# Design review: a nanobody against a Capnocytophaga SprT-like protein

The starting design was a nanobody (VHH) modelled against the helices and an adjoining strand of the SprT-like domain-containing protein from Capnocytophaga canimorsus. Every structure and binding effect described here was predicted by computation, not measured.

Target sequence: MKDTFFIRLLNDVLKRDKLEKHLKKVIAYTFEQMEKYEVDYTLFFTKSRRYKGCCFGATKKIALVLTYGRSNFYYNLADVKNTILHEIAHAVVGVRYGHRKEWQDKAREMGVTWTKKYRR

Starting nanobody: QVQLVESGGGLVQAGGSLRLSCAASGSVGFIYSMGWYRQAPGKERELVAAISFDDDTNYADSVKGRFTISRDNAKNTVYLQMNSLKPEDTAVYYCNFIVYKRRDKKLIEYDYWGKGTPVTVSS

This is the structural model for those sequences.
């Protein structure tokens, strides 16, 4: 009983520690890229089955999705970084352009990758 | 820099309800957690409820089942729905935001507090 309880408590602590470390990497990367591209947006997390992230130009907010289909935000840092740059590109060019040429040119310059086919 | 503004307090009869709101102004960076604390005269400030960036919640035992914390990240706002109020809930309620901001190329944690909103529950 005591050993089982201690093992569960330790595992819970280790899971939270891993979450906190991953969170700090995501936040630090986001703010570093915002500084590089000279935008000052607020970052927050949300839940969605339709998006990986979203950029809200009017309120200057970027939302990252904690859970999205098969993606696991906490274990796929490269995918999260790509999503962050995708949303920062919207902040840089203006959200009114959607995924048109203006966004695509900037996103490509920033190293963003995407598989959806967008109009040019 | 960041300023927190509480609203929704006041005088209410026992058994009644109040909804507190607290909005953050300015560029907050990343909000790690939002919460409500309370302090009755002559007592220490105590946690009432907190909600983290991943919607994990924590409630004081004395308010479980009666109070509900919620948030609207688009408005940088936290709410406390207080139902079935008791005279012992009388206190000044303070909102608290823990945020991360980038400063001097480092991620810095900031701890912000509101001025407080009084809640009085009469018997």
């Amino acid at each position: 009983m005591k050993d089982t309880f201690f093992i569960r408590l330790l595992n819970d602590v280790l899971k939270r520690d891993k979450l906190e470390k991953h969170l700090k990497k995501v936040i630090a990367y986001t703010f570093e890229q915002m500084e590089k591209y000279e935008v000052d947006y607020t970052l927050f997390f949300t839940k969605s089955r339709r998006y990986k992230g979203c950029c809200f130009g009017a309120t200057k907010k970027i939302a990252l999705v904690l859970t999205y289909g098969r993606s696991n935000f906490y274990y796929n840092l490269a995918d999260v970084k790509n999503t962050i740059l995708h949303e920062i590109a919207h902040a840089v060019v203006g959200v009114r352009y959607g995924h048109r040429k203006e966004w695509q040119d900037k996103a490509r310059e920033m190293g963003v990758t995407w598989t959806k086919k967008y109009r040019r | 820099q960041v300023q927190l503004v509480e609203s929704g307090g006041g005088l209410v009869q026992a058994g009644g309800s109040l909804r507190l709101s607290c909005a953050a102004s300015g560029s907050v960076g990343f909000i790690y957690s939002m919460g409500w604390y309370r302090q009755a005269p002559g007592k220490e400030r105590e946690l009432v409820a907190a909600i983290s960036f991943d919607d994990d919640t924590n409630y004081a035992d004395s308010v479980k089942g009666r109070f509900t914390i919620s948030r609207d990240n688009a408005k940088n706002t936290v709410y406390l729905q207080m139902n079935s109020l008791k005279p012992e809930d009388t206190a000044v309620y303070y909102c608290n935001f823990i945020v991360y901001k980038r400063r001097d190329k480092k991620l810095i944690e900031y701890d912000y507090w509101g001025k407080g909103t009084p809640v009085t529950v009469s018997s």

Numbering runs sequentially along each chain, not by an antibody scheme. In the binder's CDR1 loop, Gly29 made a backbone hydrogen bond with target Leu43, while Phe30 lay in a hydrophobic patch including target Leu23, Ile27, Phe31, Leu43 and Phe45. CDR2 sat by target Arg16 and Leu19, and CDR3 ran along the helix from target Lys24 to Glu35. This design was the first lead.

## Aspartate at 29, arginine at 100

The first variant put aspartate in place of Gly29, the backbone partner of target Leu43, and arginine in place of Tyr100, which rested on target Ile27. Predicted binding was greatly reduced, and no reliable pose emerged. Charges beside a hydrophobic surface may have been costly, but neither substitution was tested alone.

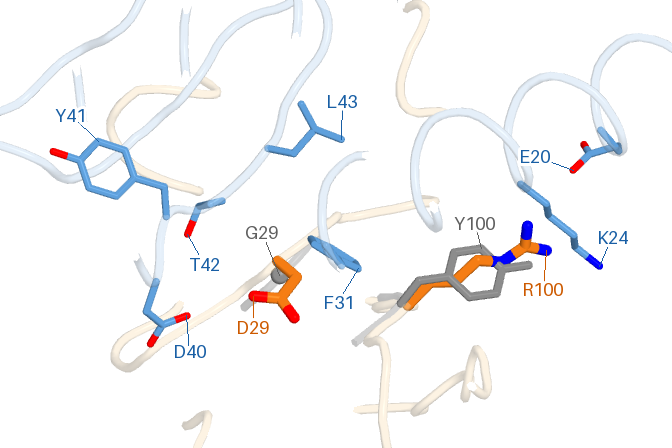
Binder Asp29 and Arg100 overlaid on the earlier pose near target Lys24, Phe31 and Leu43, with old side chains gray, new ones orange and target residues blue. Throughout, dashed lines are the polar contacts of just the one model drawn; the text counts only contacts that most of the models share.

## Serine at 53, lysine at 54

Serine went in place of Phe53, which touched target Leu19, Leu23 and Phe45, and lysine in place of Asp54, which formed a salt bridge with target Arg16. The variant scored far below the current lead. In a shifted pose, Lys54 paired with target Glu20, while Ser53 only grazed target Phe45. The new ion pair apparently could not make up for the lost bridge and aromatic packing.

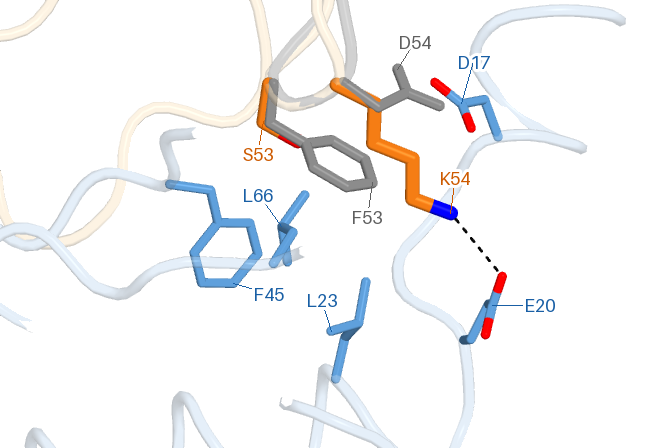
Binder Ser53 and Lys54 near target Glu20, Leu23 and Phe45, with the old binder overlaid on the new pose.

## Leucine at 32, proline at 107

This variant had leucine in place of Tyr32, which hydrogen-bonded to target Arg16 and Glu20, and proline in place of Leu107, which lay against target Lys24, Ile27 and Phe31. It was predicted to bind worse. The binder moved, with Leu32 meeting target Leu19 and Pro107 touching target Ile27, Ala28 and Phe31. Leucine cannot supply tyrosine's hydrogen bonds, which may have contributed.

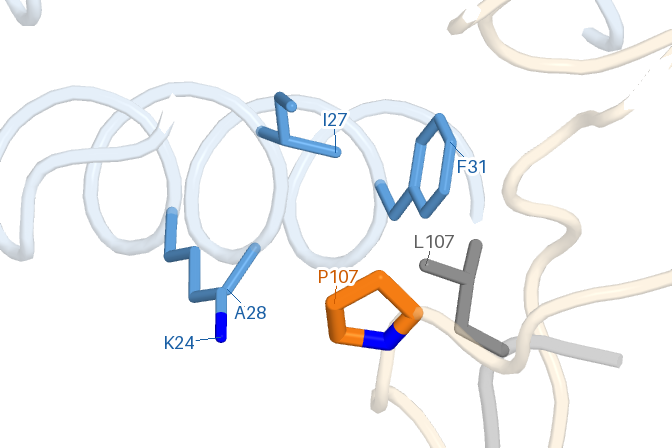
Proline in place of binder Leu107, beside target Lys24, Ile27, Ala28 and Phe31.

## Tyrosine at 30, proline at 32

Tyrosine went in place of Phe30, in the hydrophobic patch, and proline in place of Tyr32, the partner of target Arg16 and Glu20. The pair was expected to reduce affinity sharply, and the binder could not be placed with confidence. Burying a hydroxyl, losing hydrogen bonds or distorting CDR1 could each have played a part.

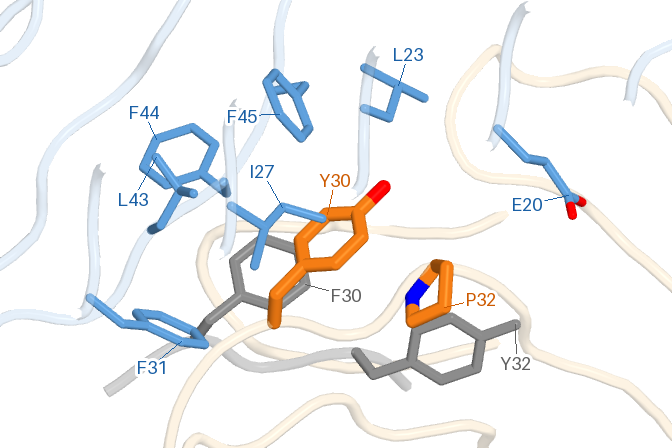
Binder substitutions Tyr30 and Pro32, with target Glu20, Leu23, Ile27 and Phe45.

## Leucine at 29, tryptophan at 30

Leucine in place of Gly29, which bonded to target Leu43, came with tryptophan in place of Phe30, which spanned the target's helix and strand. The variant was predicted to bind much more weakly. Leu29 kept the backbone bond and reached target Ile27 and Phe31, but Trp30 held only target Ile27 and Phe45, and neighbouring binder residues lost packing. The indole was possibly too bulky for the patch.

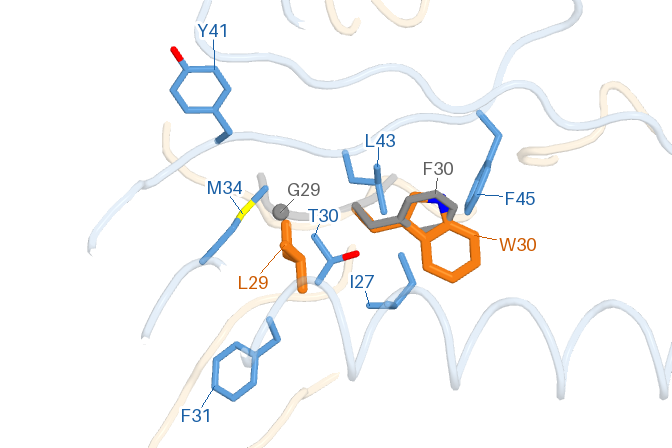
Binder substitutions Leu29 and Trp30 among target Ile27, Phe31, Leu43 and Phe45.

## Tyrosine at 30, proline at 107

Tyrosine in place of Phe30, at the hydrophobic patch, was now paired with proline in place of Leu107, on the target helix. Predicted binding was greatly reduced, with no dependable pose to inspect. Both Tyr30 variants had fared this way, casting suspicion on the hydroxyl, although each also carried a proline.

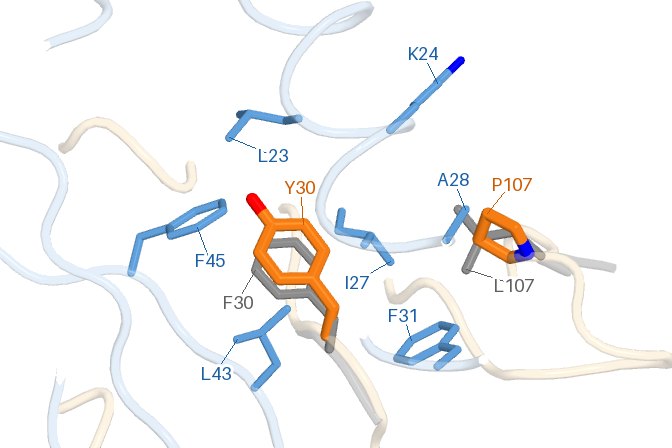
Binder substitutions Tyr30 and Pro107, with target Leu23, Ile27, Phe31 and Phe45.

## Phenylalanine at 29, isoleucine at 53

Phenylalanine went in place of Gly29, beside target Leu43, and isoleucine in place of Phe53, which contacted target Leu19, Leu23 and Phe45. Predicted binding was essentially unchanged, so the starting design remained the lead. In a shifted pose, Phe29 nestled against target Thr30, Phe31, Met34 and Leu43, while Ile53 fell short of target Leu19. A gain at one site may have offset a loss at the other.

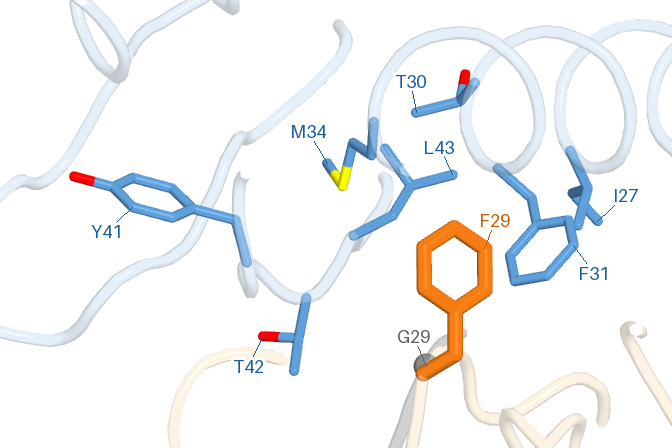
Phenylalanine in place of binder Gly29, near target Thr30, Phe31, Met34 and Leu43.

## Glutamine at 29

The sole substitution was glutamine in place of Gly29, whose only contact was the backbone bond to target Leu43. The variant was predicted to bind better and became the current lead. Gln29 preserved that bond and leaned on target Phe31, and binder Asp56 gained a salt bridge with target Arg16. The side chain probably covered surface that glycine had left bare.

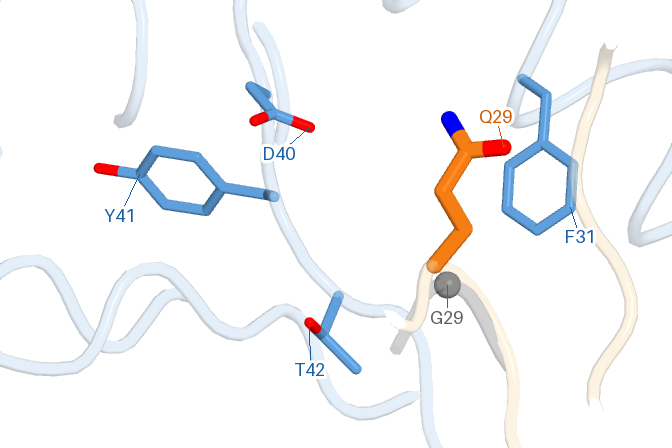
Glutamine in place of binder Gly29, near target Phe31, Asp40, Tyr41 and Thr42.

## Phenylalanine at 55, glutamate at 111

Phenylalanine went in place of Asp55 in CDR2, and glutamate in place of Asp111 in CDR3; neither aspartate had a steady target contact. Predicted binding was improved, and both substitutions were carried forward. Phe55 settled against target Thr46 and Lys47, whereas Glu111 merely brushed target Met1. A ring covering the nonpolar parts of threonine and lysine seemed the likelier cause, though it was not isolated.

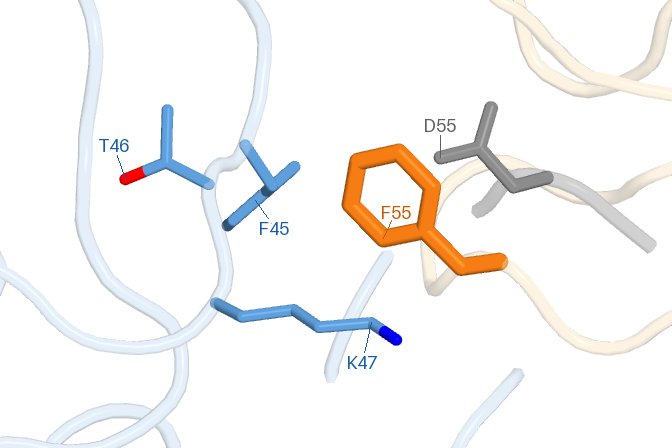
Phenylalanine in place of binder Asp55, beside target Phe45, Thr46 and Lys47.

## Leucine at 30, asparagine at 56

This variant put leucine in place of Phe30, in the hydrophobic patch, and asparagine in place of Asp56, by then only in marginal contact with target Arg16. It scored below the current lead. The pose shifted, Leu30 kept much of the patch but lost target Leu23, and Asn56 made no lasting contact. Leucine may have filled the space less completely than the ring.

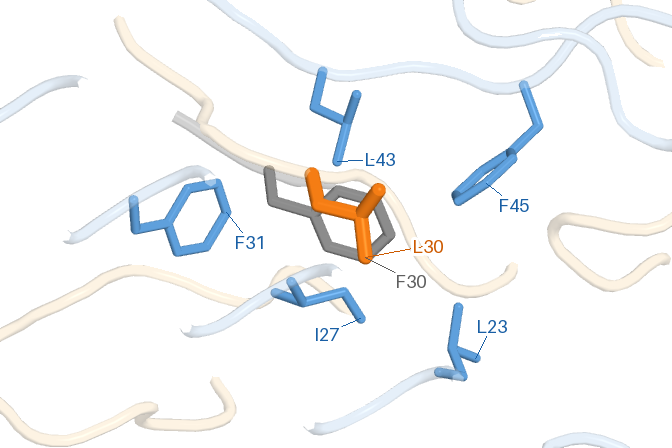
Leucine in place of binder Phe30, among target Leu23, Ile27, Phe31, Leu43 and Phe45.

## Leucine at 29, valine at 107

Leucine went in place of Gln29, which touched target Phe31, and valine in place of Leu107, then resting on target Ile27. The pair was expected to enhance affinity, and this variant became the current lead. Both new side chains met target Phe31, and the backbone bond to target Leu43 survived. As the pose shifted, binder Arg102 gained a salt bridge with target Asp40 and a hydrogen bond to the backbone of target Tyr41. Either the nonpolar packing or these polar contacts could explain the gain.

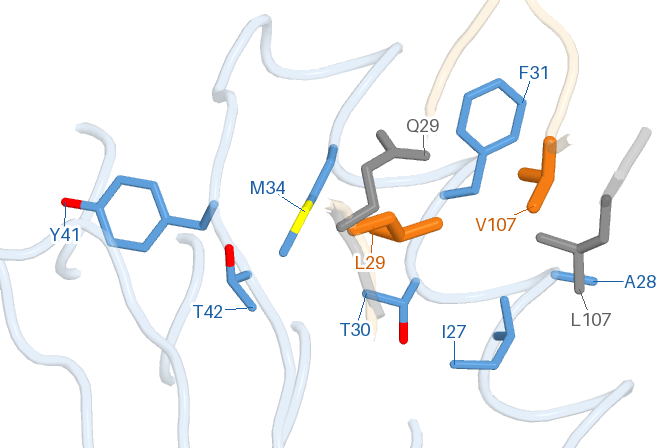
Binder substitutions Leu29 and Val107 around target Ile27, Phe31 and Met34.

## Glycine at 32

Glycine in place of Tyr32 removed a side chain that hydrogen-bonded to target Glu20 and lay against target Leu23. The variant was predicted to bind more weakly. Gly32 had no steady contact, suggesting that the tyrosine's ring, hydroxyl or both had contributed; glycine may also have loosened the loop.

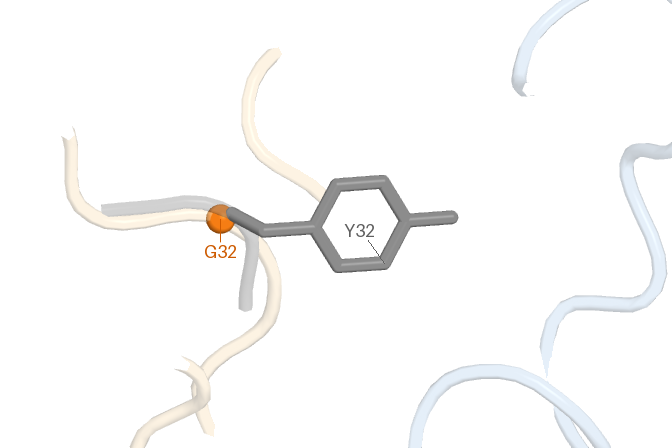
Glycine in place of binder Tyr32, with the old binder overlaid on the new pose and no target residue near enough to draw.

## Glycine at 56

Glycine went in place of Asp56, which in the current lead formed a salt bridge with target Arg16. Predicted binding was about the same, and the lead kept its aspartate. Gly56 made no steady contact. The bridge was perhaps dispensable because binder Asp54 also engaged that arginine.

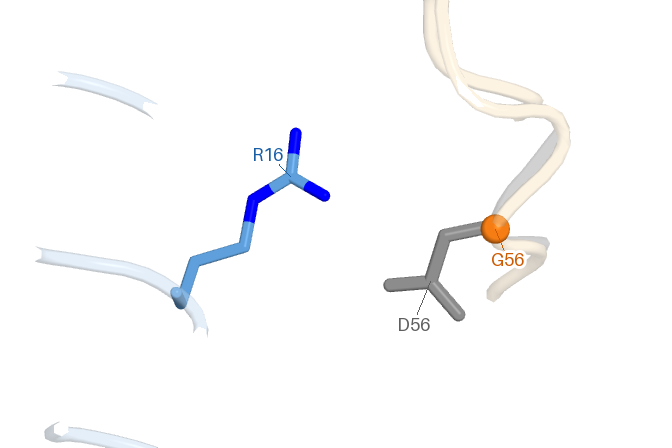
Glycine in place of binder Asp56, near target Arg16.

## Glycine at 29, aspartate at 55

Two starting residues returned: glycine in place of Leu29, which touched target Phe31, and aspartate in place of Phe55, which covered target Thr46, Lys47 and Leu66. The variant scored far below the current lead. In a shifted pose, Gly29 kept only its backbone bond and Asp55 had no stable partner. Lost packing was the likely cause, with each position's share unresolved.

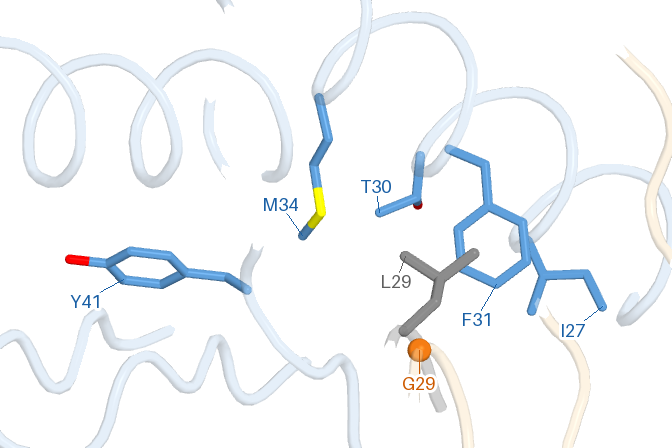
Glycine in place of binder Leu29, near target Ile27, Phe31 and Met34.

## Aspartate at 30, methionine at 32

Aspartate went in place of Phe30, which contacted target Leu23, Ile27, Leu43 and Phe45, and methionine in place of Tyr32, the partner of target Glu20. The variant was predicted to bind far worse and yielded no trustworthy pose. Burying a carboxylate was probably unfavorable, and losing the tyrosine may have added to the cost.

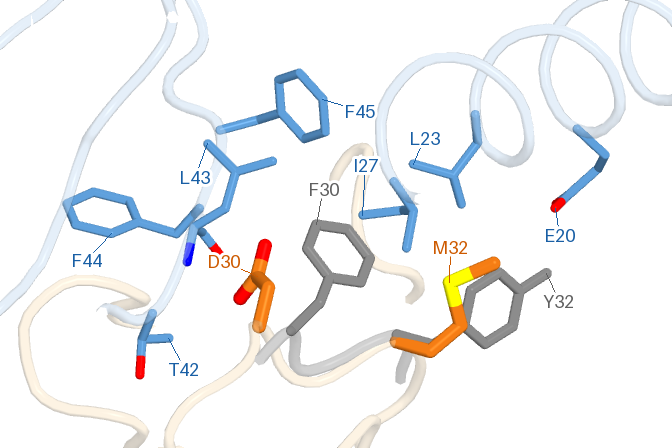
Binder Asp30 and Met32 overlaid on the earlier pose, near target Glu20, Leu23, Ile27 and Phe45.

## The resulting design

The best design carried leucine in place of Gly29, phenylalanine in place of Asp55, valine in place of Leu107 and glutamate in place of Asp111. It was predicted to bind far more tightly than the start, with a confidently modelled interface.

Final nanobody: QVQLVESGGGLVQAGGSLRLSCAASGSVLFIYSMGWYRQAPGKERELVAAISFDFDTNYADSVKGRFTISRDNAKNTVYLQMNSLKPEDTAVYYCNFIVYKRRDKKVIEYEYWGKGTPVTVSS

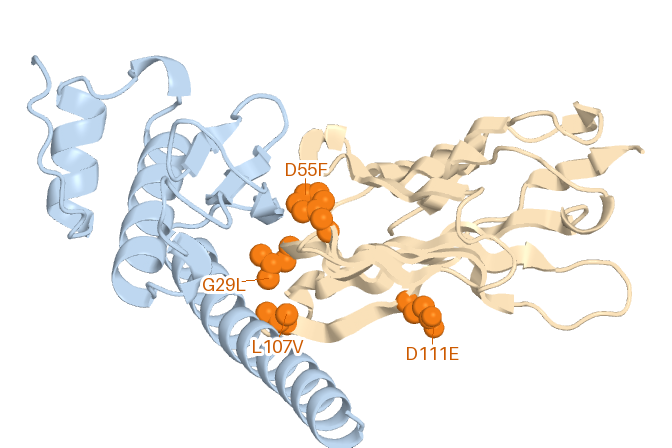
The whole final complex, with the target pale blue, the binder pale orange and side chains that differ from the start as orange spheres.

## What the predictions favor for this target

The predictions favored a CDR1 bonded to the backbone of target Leu43, with phenylalanine at binder position 30 in the adjacent hydrophobic patch. Every variant replacing that ring scored below its lead, though always with a second substitution. Position 29 did well with a side chain reaching target Phe31, such as glutamine or leucine, and position 32 with tyrosine facing target Glu20.

In CDR2, the favored arrangement was an aromatic ring at 53 over target Leu19, Leu23 and Phe45, an acid at 54 for target Arg16, and another ring at 55 against target Thr46 and Lys47, although none was tested alone. Binder Asp56 appeared optional. In CDR3, the best design placed Tyr100 on target Ile27, Val107 on target Phe31, and Arg102 between target Glu35 and Asp40; binder Glu111 had no clear role.

The predictions argued against charge, a hydroxyl or a change of size at binder position 30, against removing Tyr32, and against trading the packing residues at 29, 53 and 55 for very small or acidic ones.